An arginine on a loop of the target, a toxin from Alteromonadales, lies among side chains from both chains of the starting antibody Fv. The site around it combines charged residues with a hydrophobic patch on neighbouring strands.

Target sequence: MSEYTLSNRAVDDLTRIYQYTVADFGIEQADAYLNGMQECFNLLASKPKIANNVTDIRAGYLRYLYRKHSIFFKVRTKDIFIVRVLHQQMKYELHLTS

Starting Fv: VH: QVQLVQSGAEVKKPGSSVKVSCKASGYTIFTNQMHWVRQAPGQGLEWIGYILLIFEEKEYNQKFKDKATITADESTNTAYMELSSLRSEDTAVYYCARFRRGALYWGQGTLVTVSS VL: DIQMTQSPSTLSASVGDRVTITCSASSSVSSVHWYQQKPGKAPKLLIYTTSNLESGVPARFSGSGSGTEFTLTISSLQPDDFATYYCHQNNNDYSTFGQGTKVEVK

This is the structural model for those sequences.
């Protein structure tokens, strides 16, 4: 069974996402969004190959888009380690280096 | 246009410290590794380390881990390297460099001279 | 650490010569990168990921190799090519450089 672990920063990221979603859309939508996110973490823990490598940022890290947010993680021996959950509009190297 | 501009040359006495800055423009340091490399007069290139803010990662060449401290400030898009307990053998040009596709794209360099 | 050893350390050549510089790694690396440096200047990227020519670099430069052995070739040396060349590897996000090869006028 594959498991996931959240970094301290990812916990903070999720907390801010929940707060914004409650403020803009209410508790029902915020709970649904975060429940779907957790299901996504479980999916990624079992099938990390569905995510994309982000070698332009750092080798060994993966990115998966869940709705409006990118999930950044790496695969460890016994789990996946979720390092950040950031809004999809964050600029990446590809758009800034050309 | 992508550009790395480093702080000016420094002349320091042994035992002091120096902090070199590297301001990036045209891209964000948040998602891009910033490396530091030194070159002593007439010598080759020595990798010092890097910082990557998005994942809160740093890595140092073991030789420099008690000598150099790499930091960065996302709000000013500026990386820093501090050298402590300076000795004459720390006299070198220090480069910051952007990492892309495994390779380095270099700033202009900062000469740090340590003399009595 | 993966040590990178360049050969030769110094190379005397004439304009028009074919120049080959080798870089040997102490253990297998995925790829190497090559830089040119002139006195008083920062290194300039020539070749990234073993064989890819950086934009604006003349086509007379090429790179090849795999495993532990890599080469930089200048097919026909030009006056602008007298400089020092470095190879670089960054496996496991830990970079090392070769000691350099100075290409000088014969």
């Amino acid at each position: 069974m594959s498991e996931y672990t959240l970094s301290n920063r990812a916990v903070d990221d999720l907390t801010r996402i929940y707060q914004y979603t409650v403020a803009d859309f209410g508790i029902e939508q915020a709970d649904a969004y975060l429940n779907g996110m957790q299901e996504c973490f479980n999916l990624l823990a079992s099938k990390p190959k569905i995510a994309n490598n982000v070698t332009d940022i750092r080798a060994g890290y993966l990115r998966y888009l869940y709705r409006k947010h990118s999930i950044f993680f790496k695969v460890r021996t016994k789990d996946i380690f979720i390092v950040r959950v950031l809004h999809q509009q964050m600029k990446y190297e590809l758009h800034l280096t050309s | 246009q992508v550009q790395l501009v480093q702080s000016g040359a420094e002349v320091k006495k042994p035992g002091s410290s120096v902090k070199v800055s590297c301001k990036a423009s045209g891209y964000t340091i948040f998602t891009n590794q910033m490396h530091w490399v030194r070159q002593a007069p007439g010598q080759g290139l020595e990798w010092i380390g890097y910082i990557l803010l998005i994942f809160e990662e740093k890595e140092y060449n073991q030789k420099f881990k008690d000598k150099a401290t790499i930091t960065a400030d996302e709000s000013t898009n500026t990386a820093y390297m501090e050298l402590s307990s300076l000795r004459s053998e720390d006299t070198a040009v220090y480069y910051c460099a952007r990492f892309r596709r495994g390779a380095l794209y270099w700033g202009q360099g900062t000469l740090v001279t340590v003399s009595s | 650490d993966i040590q990178m050893t360049q050969s030769p350390s110094t190379l005397s050549a004439s304009v028009g010569d074919r120049v080959t510089i080798t870089c040997s790694a102490s253990s297998s690396v995925s790829s190497v990168h090559w830089y040119q440096q002139k006195p008083g200047k920062a290194p300039k990227l020539l070749i990234y990921t073993t064989s890819n020519l950086e934009s604006g670099v003349p086509a007379r430069f090429s790179g090849s190799g795999s495993g532990t052995e890599f080469t930089l070739t200048i097919s026909s040396l030009q006056p602008d090519d007298f400089a020092t060349y470095y190879c670089h590897q960054n496996n496991n996000d830990y970079s090392t450089f070769g000691q350099g090869t100075k290409v000088e006028v014969k």

All structures and binding outcomes described here are computed, and none has been measured. Numbering is sequential along each chain. Antibody residues are marked heavy or light, and unmarked residues belong to the target. Each mutant is compared with the baseline, the best design up to that point.

## Mutant 1

Heavy E56R is predicted to destabilize the complex severely. The original CDR-H2 glutamate forms a salt bridge with R9, on a target helix. The mutant cannot be placed reliably, so its contacts are unknown, but replacing an attraction with two facing positive charges is a likely cause.

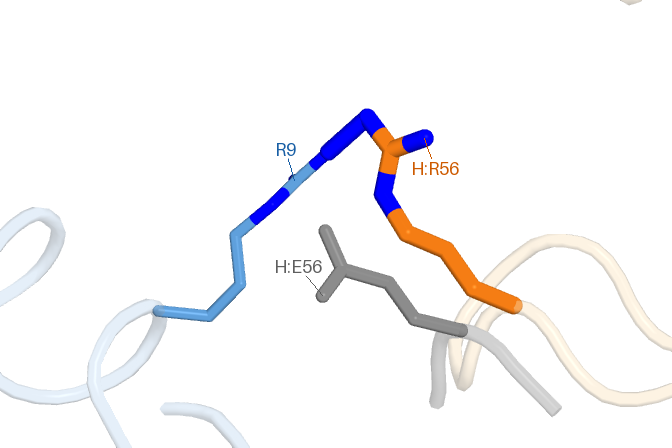
Heavy E56R beside target R9, with the old side chain in gray, the new one in orange and target residues in blue. In every panel, a dashed line is a polar contact in that particular model; the discussion ignores those that don't recur across predictions.

## Mutant 2

With heavy F55A, the modelled interface deteriorates sharply. This CDR-H2 phenylalanine rests against I57, R58, Y61, F72, V83 and R84, linking the target's loop and strands. The alanine mutant has no dependable binding mode, presumably because a methyl group leaves most of that space empty.

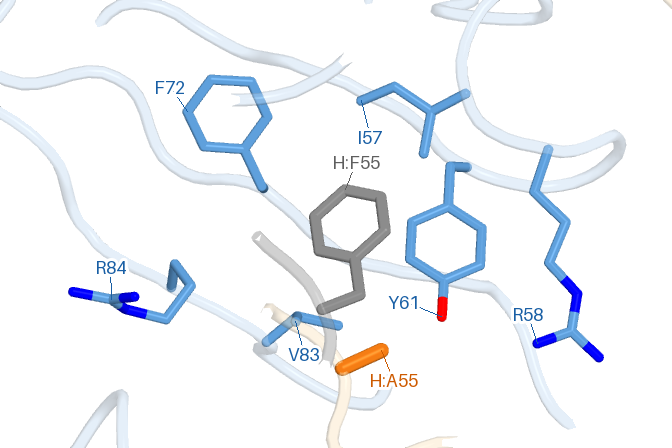
Heavy F55A with target I57, R58, Y61, F72, V83 and R84.

## Mutant 3

Heavy G26V + I54Q is predicted to bind far more weakly, and its placement is uncertain. In the baseline, heavy G26 in CDR-H1 only grazes L96, whereas heavy I54 in CDR-H2 lies against F72 and L86 and hydrogen-bonds to R84 through its backbone. A polar amide probably suits that hydrophobic surface poorly, although the glycine swap could also strain its loop.

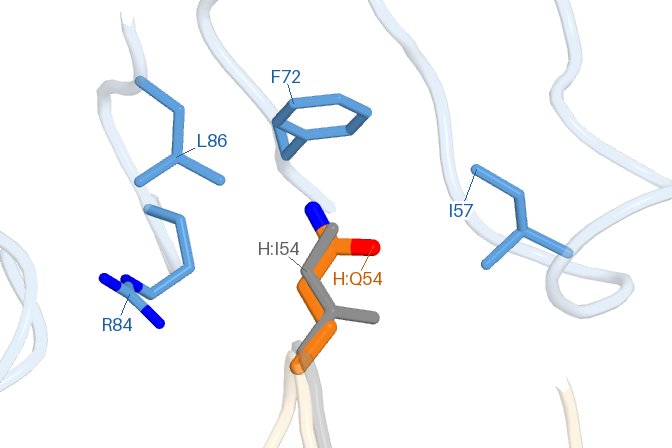
Heavy I54Q, overlaid on the earlier design's pose, with target I57, F72, R84 and L86.

## Mutant 4

The modelled interface improves with heavy T31N + light V32I. In CDR-H1, threonine only brushes I57, M90, Y92 and E93, while asparagine settles against Y92. Light position 32, in CDR-L1, makes no lasting target contact with either side chain. The asparagine is thus the likelier source of the gain, though it is not tested alone. Both swaps enter the baseline.

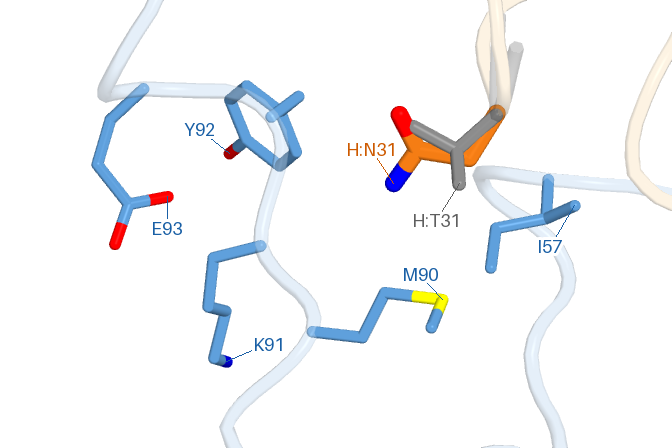
Heavy T31N with target I57, M90, K91, Y92 and E93.

## Mutant 5

Heavy Y50F is predicted to stabilize the complex. The CDR-H2 tyrosine hydrogen-bonds to R58, whereas phenylalanine packs against it. R58 also gains a salt bridge with heavy E59 and a hydrogen bond to the backbone of light N92. Removing the hydroxyl may free the arginine to reach these partners while keeping an aromatic neighbour. The swap is carried forward.

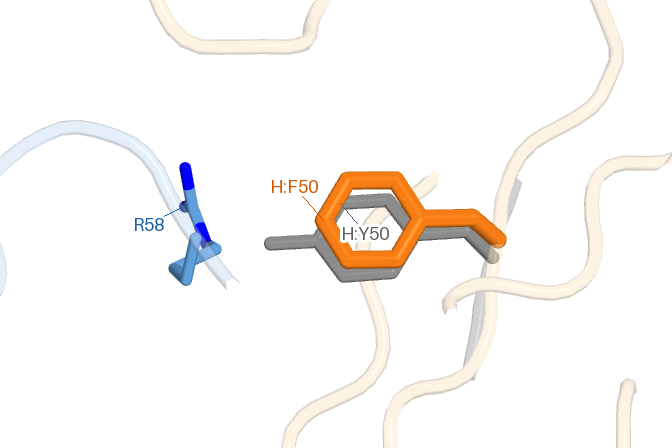
Heavy Y50F beside target R58.

## Mutant 6

Much weaker binding is predicted for heavy N31H + light D93M. Heavy N31 packs against Y92 and hydrogen-bonds to its backbone, but histidine contacts I57 and E93 instead. Light D93, in CDR-L3, forms a salt bridge with R58, touches A59 and hydrogen-bonds to its backbone; methionine offers only packing against R58. Heavy F50 also loses R58, and heavy E57 shifts from Y61 toward R58. Both swaps remove polar contacts, so either could account for the decline.

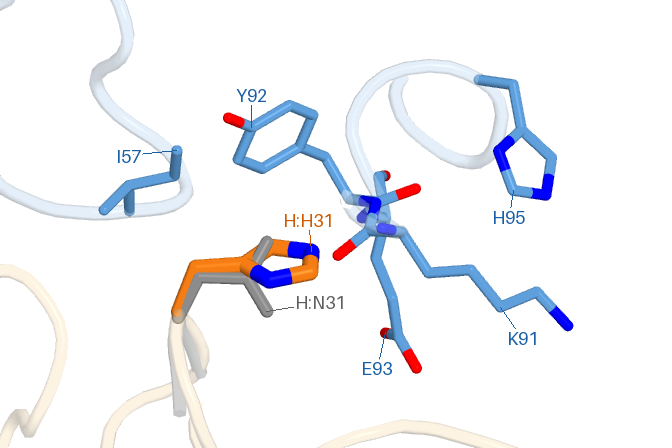
Heavy N31H with target I57, K91, Y92, E93 and H95.

## Mutant 7

Heavy Q33D + F50Y + E56D is predicted to destabilize the complex greatly, leaving no trustworthy pose. In the baseline, heavy Q33 in CDR-H1 hydrogen-bonds to the I57 backbone, heavy F50 lies against R58, and heavy E56 pairs with R9. The shorter aspartates may fail to reach their partners, and the tyrosine undoes the swap of mutant 5. Their separate effects are unresolved.

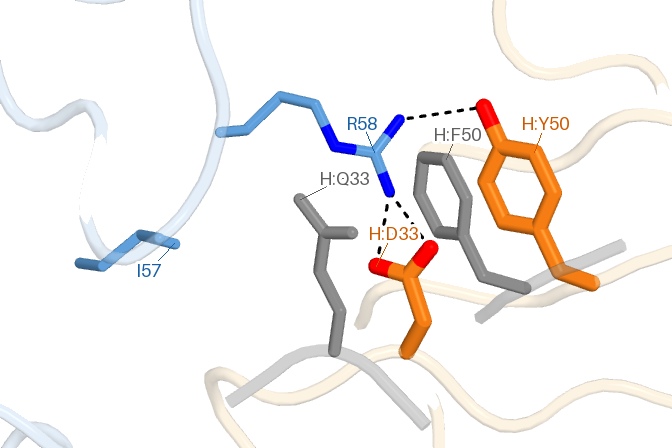
Heavy Q33D + F50Y with target I57 and R58.

## Mutant 8

Heavy Y27W + N32V + R101I leaves the modelled interface about as favorable as before. The two CDR-H1 positions go from no sustained contact to glancing ones, tryptophan with H95 and valine with L94. In CDR-H3, the backbone hydrogen bond from heavy R101 to D56 gives way to a faint touch from isoleucine. These changes may be minor or may offset one another, and the baseline is unchanged.

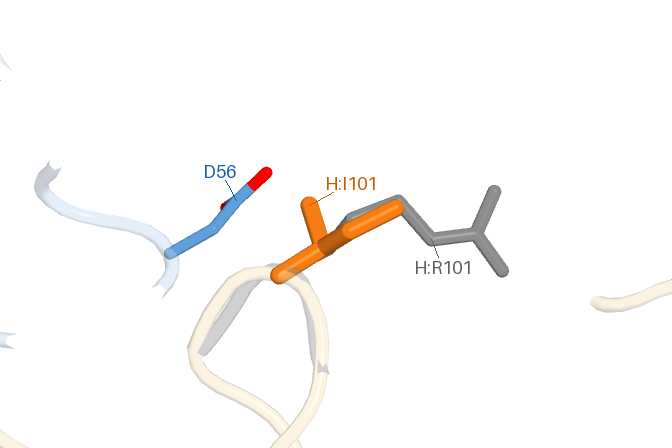
Heavy R101I beside target D56.

## Mutant 9

The modelled interface deteriorates markedly with heavy N31T + F50Y, which restores two starting residues. Threonine gives up the packing and hydrogen bond at Y92 and merely skims I57, while tyrosine scarcely reaches R58. Heavy F55 loses R84, heavy E59 loses its salt bridge with R58, and heavy R101 loses its bond to D56. Light I32 is still present, so it evidently cannot sustain the earlier gains alone.

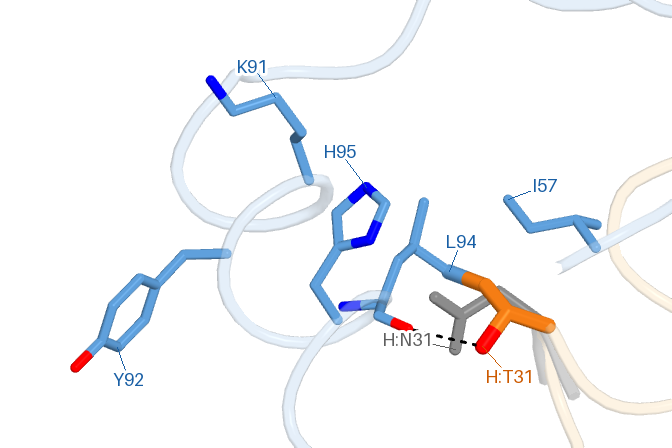
Heavy N31T with target I57, K91, Y92, L94 and H95.

## Mutant 10

Heavy E57Y is predicted to bind much more weakly. This CDR-H2 glutamate forms a salt bridge with R58 and both packs against and hydrogen-bonds to Y61. Tyrosine only packs against R58, which also loses its contacts with heavy F50, heavy E59 and light N92. The carboxylate appears to hold the arginine where its other partners can reach it.

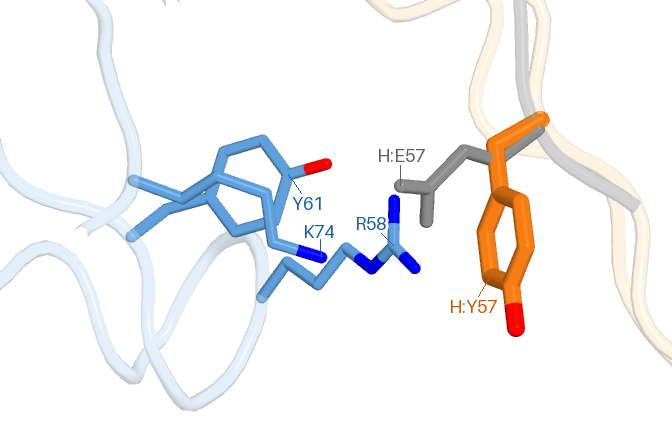
Heavy E57Y with target R58, Y61 and K74.

## Mutant 11

Heavy L52I + R98V is predicted to destabilize the complex. The CDR-H2 leucine contacts both I57 and R58, but isoleucine keeps only I57. In CDR-H3, valine reaches L94 where arginine had no stable contact. Heavy V2 and heavy Y27 pick up L96 and L94 respectively, and heavy N31 hydrogen-bonds to the K91 backbone. These peripheral gains seem not to repay the lost R58 contact, although removing heavy R98 might also disturb the antibody's loop.

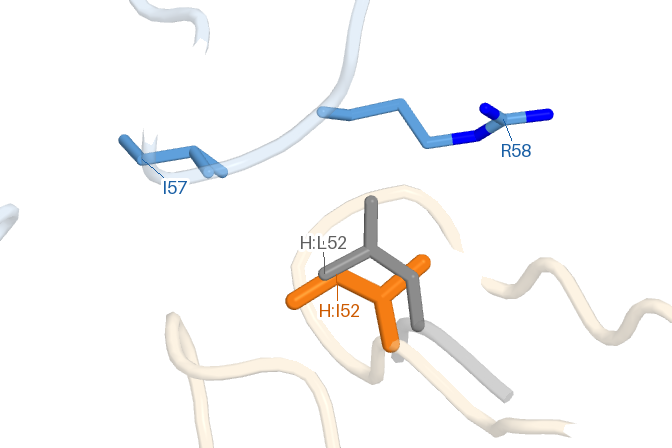
Heavy L52I with target I57 and R58.

## Mutant 12

For heavy F55L + E56D + light D93L, the modelled interface deteriorates drastically and no reliable pose emerges. The swaps remove the aromatic ring from the hydrophobic patch, shorten the acid facing R9, and take away a charge that pairs with R58. Any of them could be responsible.

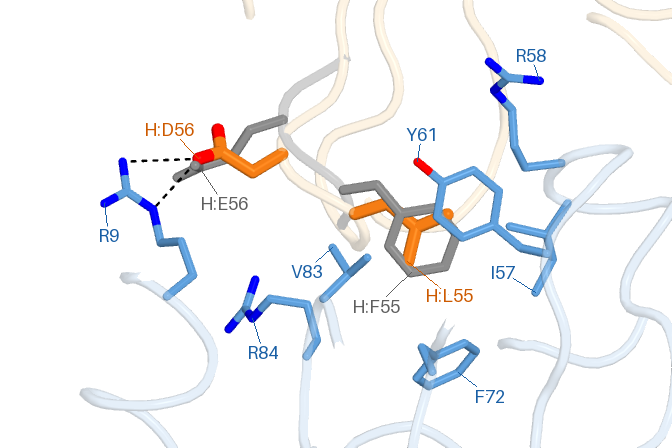
Heavy F55L + E56D with target R9, I57, R58, Y61, F72, V83 and R84.

## Mutant 13

Heavy F50W + L53P + F99R is predicted to bind more tightly. Tryptophan maintains the packing against R58, and the CDR-H2 proline lightly touches R84 where leucine had no persistent contact. In CDR-H3, phenylalanine only grazes T55 and D56, whereas arginine hydrogen-bonds to the backbone of both. These bonds plausibly help offset the loss of heavy E57 packing on Y61 and of the heavy E59 and light N92 links to R58. All three swaps join the baseline.

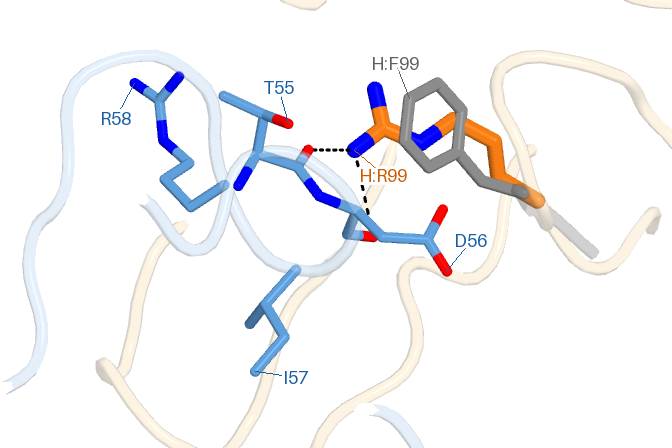
Heavy F99R with target T55, D56, I57 and R58.

## Mutant 14

Heavy R99L is predicted to destabilize the complex substantially. Leucine cannot replace the arginine's hydrogen bonds to T55 and D56 and makes no regular target contact. Heavy Q33 loses its bond to I57, heavy R101 its bond to D56, and heavy F55 its contact with R84. New packing of heavy N31 and heavy I54 on I57, and of heavy E57 on Y61, does not compensate. In this baseline, the arginine appears to secure the target loop.

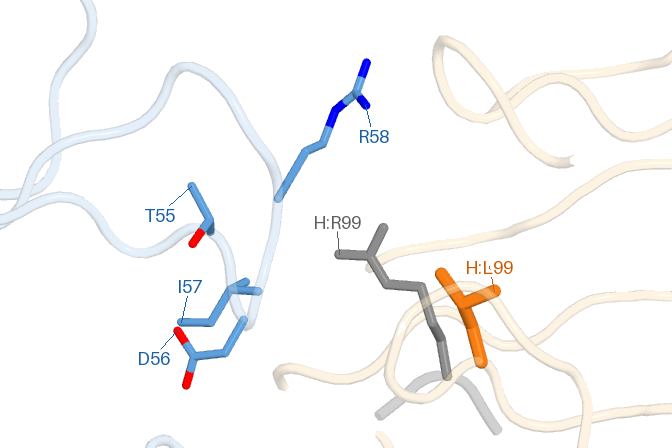
Heavy R99L with target T55, D56, I57 and R58.

## Mutant 15

With heavy N31E + F55K, predicted binding is far weaker and the pose is in doubt. Heavy N31 rests against Y92 in the baseline, and heavy F55 fills the hydrophobic patch. Lysine would bring a positive charge into that patch, near R58 and R84. This is the likelier cause given mutant 2, though the glutamate may contribute.

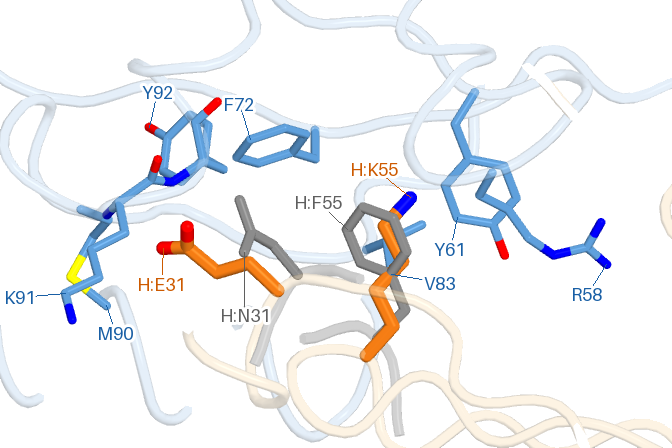
Heavy F55K + N31E, overlaid on the earlier design's pose, with target R58, Y61, F72, V83, M90, K91 and Y92.

## Final design and target preferences

Mutant 13 is the best design overall, differing from the start by heavy T31N + Y50W + L53P + F99R + light V32I. Its interface is modelled with confidence, and it is predicted to bind far more tightly than the starting Fv.

Final Fv: VH: QVQLVQSGAEVKKPGSSVKVSCKASGYTIFNNQMHWVRQAPGQGLEWIGWILPIFEEKEYNQKFKDKATITADESTNTAYMELSSLRSEDTAVYYCARRRRGALYWGQGTLVTVSS VL: DIQMTQSPSTLSASVGDRVTITCSASSSVSSIHWYQQKPGKAPKLLIYTTSNLESGVPARFSGSGSGTEFTLTISSLQPDDFATYYCHQNNNDYSTFGQGTKVEVK

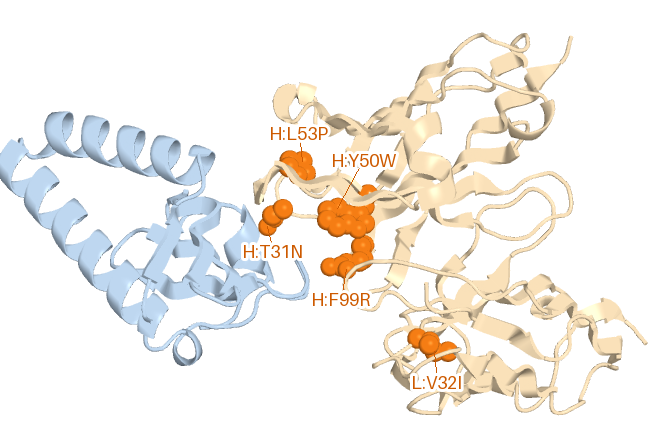
The final complex, with the target in pale blue, the antibody in pale orange and side chains that differ from the start as orange spheres.

The predictions favor surrounding R58 with acids at heavy 57 and light 93, leucine at heavy 52, and phenylalanine or tryptophan at heavy 50. On the hydrophobic patch they favor phenylalanine at heavy 55, supported by isoleucine at heavy 54, with glutamate at heavy 56 facing R9. Arginine at heavy 99 and glutamine at heavy 33 supply hydrogen bonds to the backbone from T55 to I57, and asparagine at heavy 31 meets Y92. Support is firmest at heavy 50, 55, 56, 57 and 99, where single swaps are tested.

The models argue against shrinking or charging heavy 55, placing a positive charge opposite R9, neutralizing the acids around R58, and putting leucine at heavy 99. Extra contacts with L94, H95 and L96 come with no predicted gain in the combinations tried.